Student: The target is the YtzH-like protein from Bacillus taeanensis: MNKYNLKKGVHFMPINNQDKIKLLHDLLEDHQLDCCGTASECEQIARLALSLIENGQLNYETNEILSQIKEYSISGSSHAELDTHIKNNQQYLTGWVSSLDQLT

The starting nanobody is: QVQLQESGGGLVQAGGSLRLSCAASGQTSGIKFMGWFRQAPGKEREFVALISLTREYTYYADSVQGRFTISRDNAETTVYLQMNSLKPEDTAVYYCAAAERAYSPLRSGGDYWGQGTQVTVSS

Co-folded model of the target and the binder:
């Protein structure tokens, strides 16, 4: 089945992007549910978000969400109190997790 | 209280194939991810592949994409790494890891690791 031939007014989603989005979703959900994480997780989240943006296959609104996730994660990777950073962003995390879930 | 046992390593000629196995035992009900890492002599341990046990997706390092396939056995908590088109640069000790989180092997205190199995690819 060639998923790249589905052009019905919806963005194209290669299989590699789907797995990356699912992993990104699960990483952010860990932050959302546990209210804790590590700088290494933040670096991985930022790399995944940037990779998805650079593929250039996602629509503008999705790329805006990914950019917000990237900025959150870059801030978290250098934050003196990462758990506080995660807690302070709970409303955004809830929205990002929901948006990523809808893309898969 | 999770124990991981790797098997399937060995010596193989370039272009050949190997299949690694990792059996998890103990209190495995909380494990959401299993995966493979490798460490070549003089290098840092690097990610190879992971599989979500709960959401059934896989993710691979760029260096192995298209050549390696991670899979699982639903009846037992066992994962496999099918390694095809092997190259000398794939030579390393391969470690199985299990986690309750997507990147828990990178966190202290929550990670489970096997002892490693040697893979050697001769030219």

Tutor: All structures and outcomes here come from computation, not from experimental measurement.

Student: Numbering sequentially along each chain, what does Ala102Gly in the nanobody's CDR3 do?

Tutor: It comes out behind in the prediction. Ala102 hydrogen-bonds through its backbone to the target's Asp30, and the variant has no reliable binding pose. Glycine has the same backbone atoms, so the likely cost is a floppier loop or the missing methyl group.

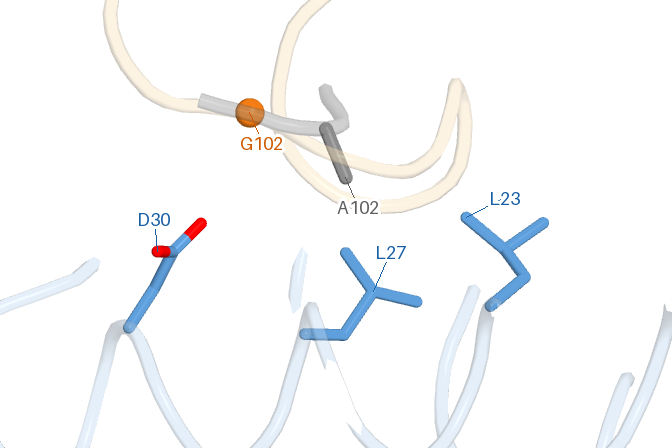
Ala102Gly overlaid on the parent's pose near target Leu23, Leu27 and Asp30, with the old side chain gray, the new orange and target residues blue. Dashes in these pictures mark polar contacts in a single prediction; a bond that most other predictions lack is treated as absent in the text.

Student: What about Arg101Lys/Ala102Tyr/Tyr103Ile, all in CDR3?

Tutor: That variant falls far behind. In the parent sequence, Arg101 forms a salt bridge with the target's Asp34, Ala102 bonds to Asp30, and Tyr103 only grazes Leu27 and Glu41. Afterwards, no dependable pose emerges. Lysine keeps the charge but offers fewer hydrogen bonds, and tyrosine may crowd the space alanine fills, though the three effects cannot be separated.

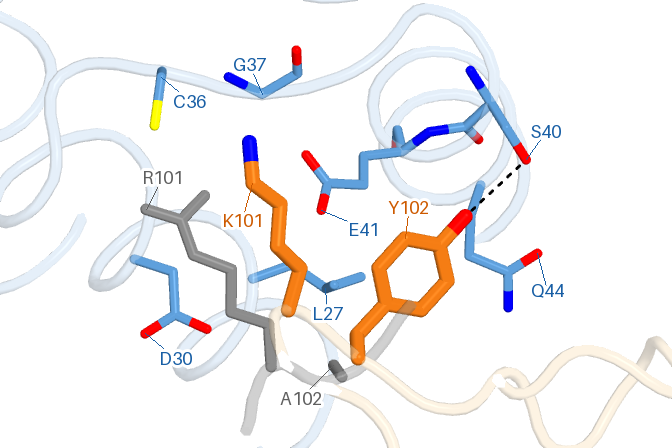
Ala102Tyr and Arg101Lys, with target residues including Leu27, Asp30 and Glu41.

Student: And Tyr57Asn in CDR2?

Tutor: The prediction puts it far behind. Tyr57 lies against the target's Asp19, Lys22, Leu23 and Asp26, along one helix, and hydrogen-bonds to Asp26. With asparagine, the nanobody cannot be placed with confidence. Asparagine can form hydrogen bonds, but probably lacks the reach and broad face of the ring.

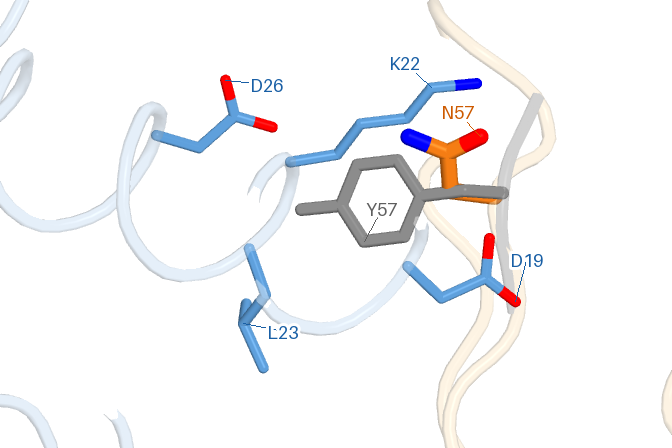
Tyr57Asn overlaid on the parent's pose, beside target Asp19, Lys22, Leu23 and Asp26.

Student: How does Arg55Asn/Arg101Tyr/Tyr103Phe fare?

Tutor: It comes out behind, with an uncertain pose. Arg55 in CDR2 pairs with the target's Asp26, and Arg101 with Asp34, so the variant gives up two positive charges facing an acidic surface. That is a plausible cause, although the lightly engaged Tyr103 loses its hydroxyl at the same time.

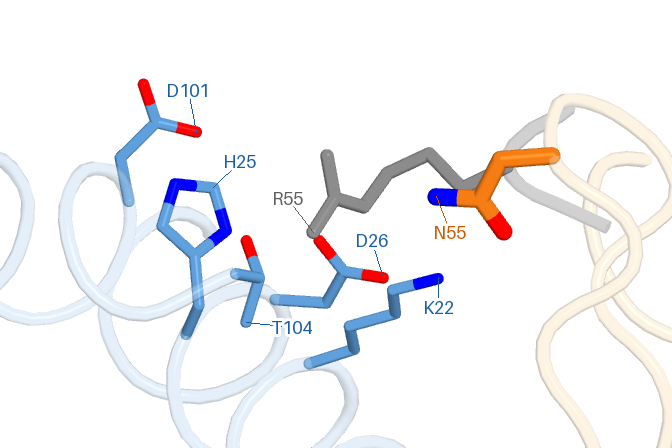
Arg55Asn overlaid on the parent's pose, near target residues including His25, Asp26 and Asp101.

Student: What happens with Phe33Pro in CDR1?

Tutor: It ends up far behind. Phe33 only brushes the target's Asp26, so the contacts hardly explain why the variant has no trustworthy pose. Proline restricts the backbone and removes its amide hydrogen, which may distort the base of the loop.

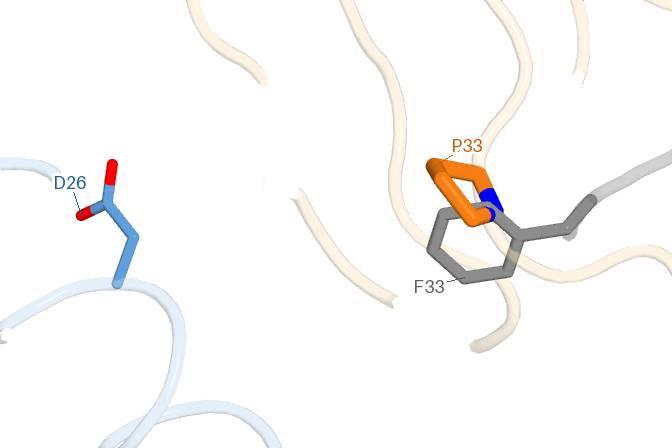
Phe33Pro, shown with target Asp26.

Student: And Arg55Tyr?

Tutor: This one lands far behind in the prediction too, without a credible pose. Arg55 both rests against the target's Asp26 and forms a salt bridge with it. Tyrosine offers bulk but no charge, so this single replacement suggests that the charge matters.

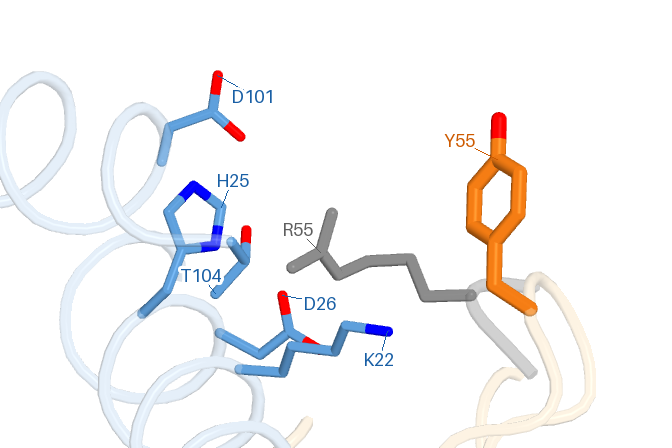
Arg55Tyr overlaid on the parent's pose, near target residues including His25, Asp26 and Asp101.

Student: What does Tyr57Trp/Tyr59Phe/Ala102Phe give?

Tutor: A variant that trails far behind. In the parent sequence, Tyr57 and Ala102 hydrogen-bond to the target's Asp26 and Asp30, while Tyr59 in CDR2 touches Lys20, Leu23 and Leu48. The variant finds no convincing placement. Both tyrosine hydroxyls disappear and two positions grow, so lost bonding or crowding could be responsible.

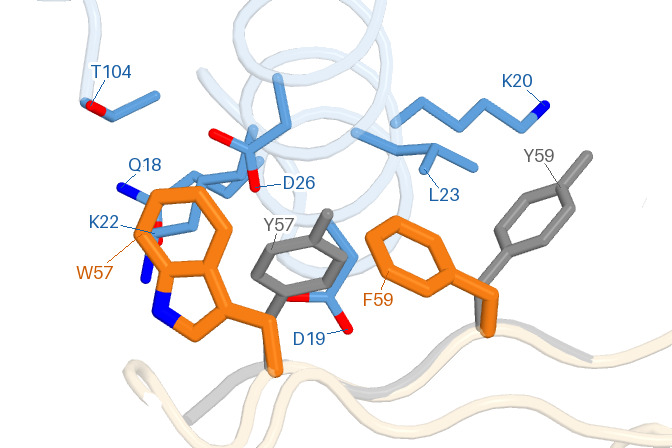
Tyr57Trp and Tyr59Phe overlaid on the parent's pose, by target residues including Asp19, Lys20, Leu23 and Asp26.

Student: How about Tyr57Ala?

Tutor: It comes out far behind, again with no dependable pose. A methyl group can neither cover the target helix from Asp19 to Asp26 nor supply the side-chain hydrogen bond. As with asparagine, the inference is that this site needs tyrosine's size together with its polar tip.

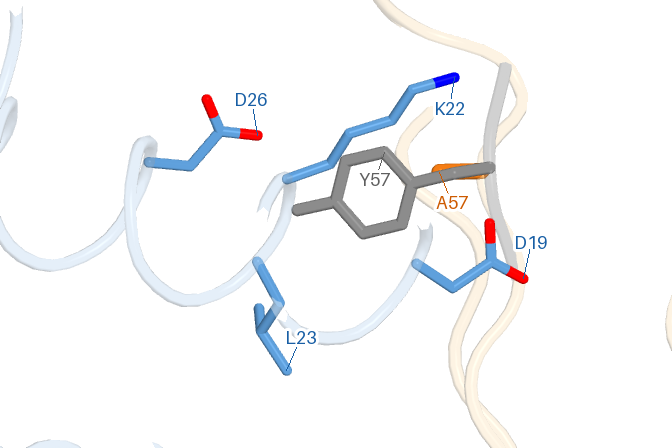
Tyr57Ala overlaid on the parent's pose, beside target Asp19, Lys22, Leu23 and Asp26.

Student: What does Phe33Leu do?

Tutor: It comes out ahead in the prediction and becomes the parent sequence. Where Phe33 skims the target's Asp26, Leu33 has no consistent contact, but the nanobody shifts. Its Lys32 gains salt bridges to Glu29 and Asp30, and its framework Phe47 meets the target's Phe12, while Tyr59 leaves Leu23 and Leu48. The benefit looks indirect: leucine may let the loop settle differently without proline's backbone constraint.

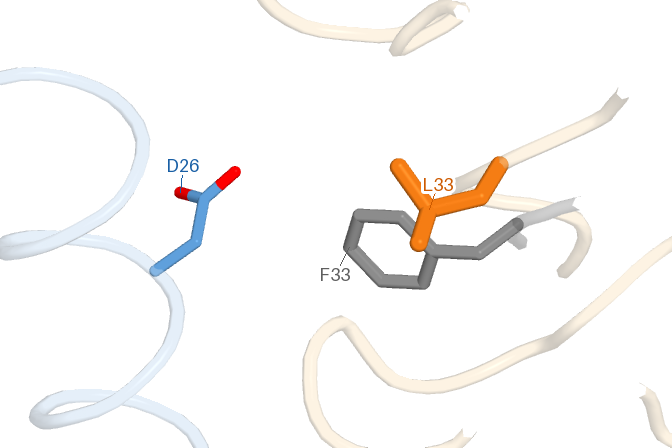
Phe33Leu, shown with target Asp26.

Student: And Tyr59Leu/Ser104Ile/Leu106Asp on that background?

Tutor: The variant moves ahead, and all three replacements are carried forward. Tyr59, by now against the target's Phe12 and Pro14, becomes a leucine touching Phe12 and Leu23. In CDR3, Ser104 has no consistent partner, whereas Ile104 contacts Phe12, Leu23 and Gln44, with a backbone hydrogen bond to Gln44. Leu106 lies against Phe12, Glu41 and Gln44; Asp106 instead hydrogen-bonds to Ser40.

The pose moves too. The nanobody's Arg101 gains a salt bridge to Glu41 and a hydrogen bond to the Cys36 backbone, though it stops packing against Asp34. Lys32 loses Glu29, and Arg55 loses a backbone hydrogen bond with Lys22. Nonpolar side chains plausibly suit the Phe12 and Leu23 patch, but this variant credits no single replacement.

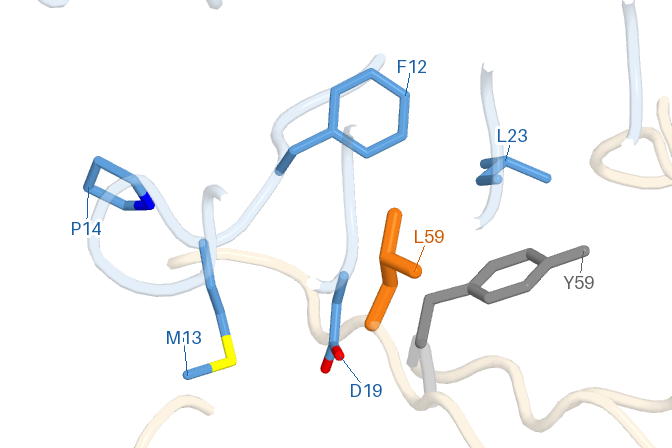
Tyr59Leu, with target residues including Phe12, Pro14 and Leu23.

Student: What does Ala102Gly do in this parent sequence?

Tutor: It drops far behind. Ala102 now sits against the target's Asp26 as well as bonding to Asp30, whereas the Gly102 backbone bonds to Gln44 in a shifted pose. The nanobody's Arg55 picks up Glu29 and Asp30, and Phe47 reaches Ile15, but Tyr57 loses Asp19 and Leu23, and Arg101 loses Asp30. Alanine seems to hold the loop in register, and new salt bridges elsewhere do not compensate.

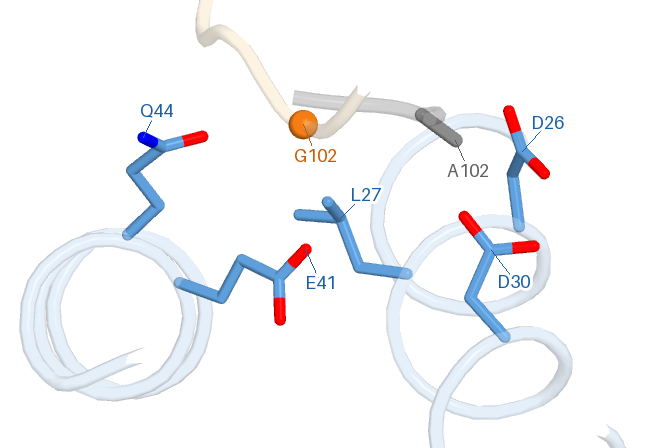
Ala102Gly, with target Asp26, Leu27, Asp30, Glu41 and Gln44.

Student: What about Tyr57Asp/Tyr103Gly/Asp106Gly?

Tutor: The prediction leaves it far behind, with no reliable pose. It removes Tyr57 from the target helix, Tyr103 from Glu41 and Gln44, and the Asp106 bond to Ser40. Aspartate at 57 would probably be repelled by the target's Asp19 and Asp26, and two glycines may loosen CDR3. Any of these could contribute.

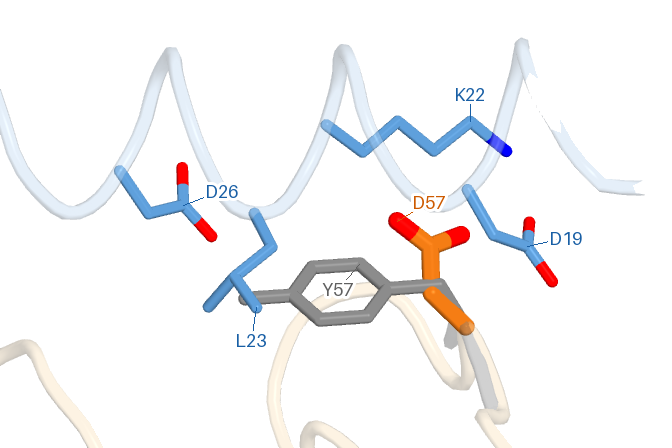
Tyr57Asp overlaid on the parent's pose, beside target Asp19, Lys22, Leu23 and Asp26.

Student: And Asp106Leu, restoring the starting residue?

Tutor: That comes out far behind. The hydrogen bond to the target's Ser40 gives way to contact with Val10, and the nanobody's Ile104 loses Leu23. This isolates position 106: in this background aspartate is favored, presumably because its carboxylate accepts a hydrogen bond that leucine cannot.

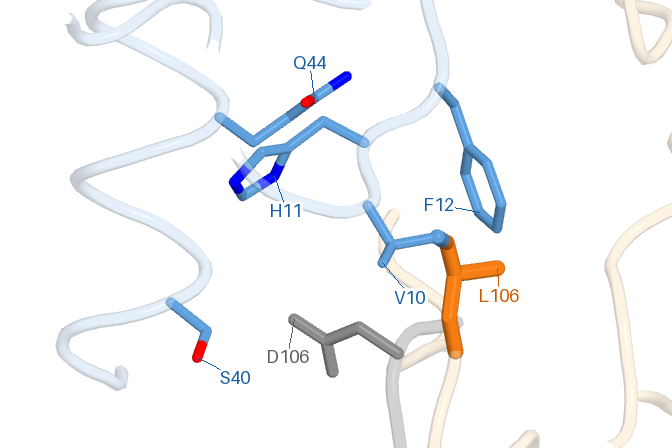
Asp106Leu, with target residues including Val10, Phe12 and Ser40.

Student: How does Arg101Asn turn out?

Tutor: Far behind the parent sequence, and without a trustworthy placement. Arg101 rests on the target's Asp30, forms salt bridges with Asp34 and Glu41, and hydrogen-bonds to the Cys36 backbone. Short, neutral asparagine is unlikely to span these partners. Since lysine also appears in a losing variant, arginine's branched tip may matter alongside its charge, but that remains unisolated.

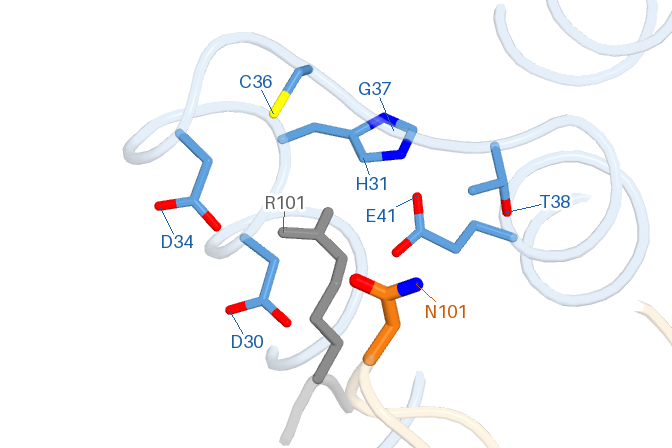
Arg101Asn, with target residues including Asp30, Asp34, Cys36 and Glu41.

Student: What about Leu59Asn?

Tutor: It falls far behind in the prediction. Leu59 lies against the target's Phe12 and Leu23, while Asn59 touches only Pro14. The pose shifts and the nanobody's Ile104 loses Leu23. The side chains are similar in size, which suggests that a polar amide suits this hydrophobic patch poorly.

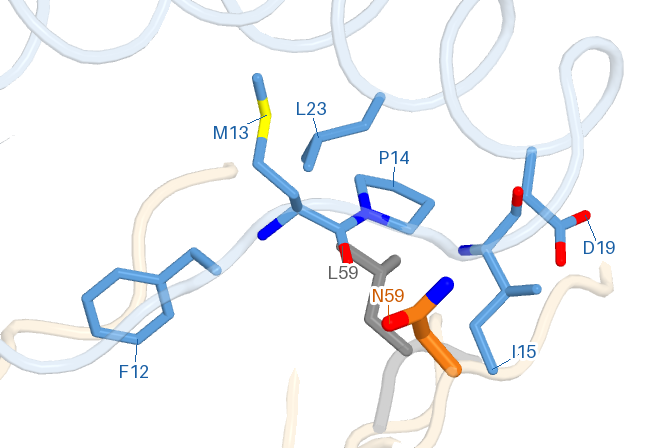
Leu59Asn, with target residues including Phe12, Pro14 and Leu23.

Student: And Pro105Gly in CDR3?

Tutor: It comes out ahead and is kept. Pro105 has no consistent contact, and Gly105 only grazes the target's Val10. As the pose shifts, however, the nanobody's Leu50 meets Phe12, and Tyr103 settles against Val10 and hydrogen-bonds to its backbone. Added flexibility probably lets the loop fit this part of the target. Ile104 loses Leu23 here too, so that contact appears dispensable.

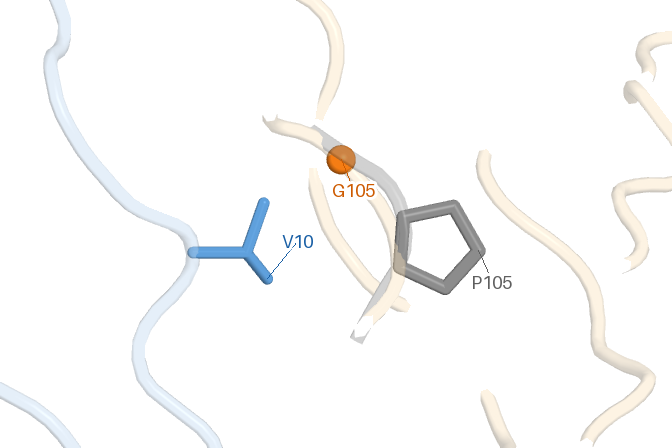
Pro105Gly, shown with target Val10.

Student: Which design is best overall?

Tutor: The one carrying Phe33Leu/Tyr59Leu/Ser104Ile/Pro105Gly/Leu106Asp. It comes out far ahead of the start, with a confidently predicted interface.

Its sequence is: QVQLQESGGGLVQAGGSLRLSCAASGQTSGIKLMGWFRQAPGKEREFVALISLTREYTLYADSVQGRFTISRDNAETTVYLQMNSLKPEDTAVYYCAAAERAYIGDRSGGDYWGQGTQVTVSS

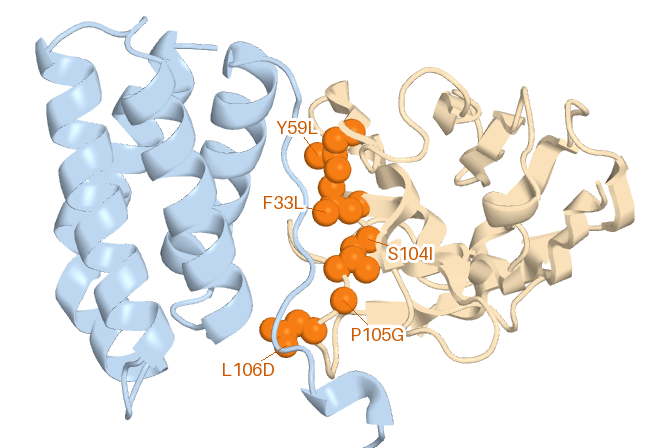
The final complex, with the target pale blue, the nanobody pale orange and side chains that differ from the start as orange spheres.

Student: So what does this target want from a binder?

Tutor: The predictions favor positive charges facing its acidic residues. In the final model, the nanobody's Arg55 pairs with Asp26 and Asp101, Arg101 with Asp34 and Glu41, and Lys32 with Asp30. They also favor tyrosine at binder position 57, covering the helix and bonding to Asp26, and alanine at 102, fitting against Asp26 and Leu27 while its backbone bonds to Asp30.

The target's loop from Val10 to Pro14 favors nonpolar partners. The nanobody's Phe47, Leu50, Leu59 and Tyr103 gather around Phe12, with Phe37 and Tyr103 on Val10. Nearby, the target's Ser40 suits a hydrogen-bond acceptor such as Asp106. Leucine at binder position 33 and glycine at 105 seem to help through loop shape rather than direct contact.

The predictions argue against neutral replacements for Arg55 or Arg101, small side chains at 57, asparagine at 59, proline at 33, glycine at 102 and a return to leucine at 106. Large rings at 102 also look unpromising, though they appear only alongside other replacements.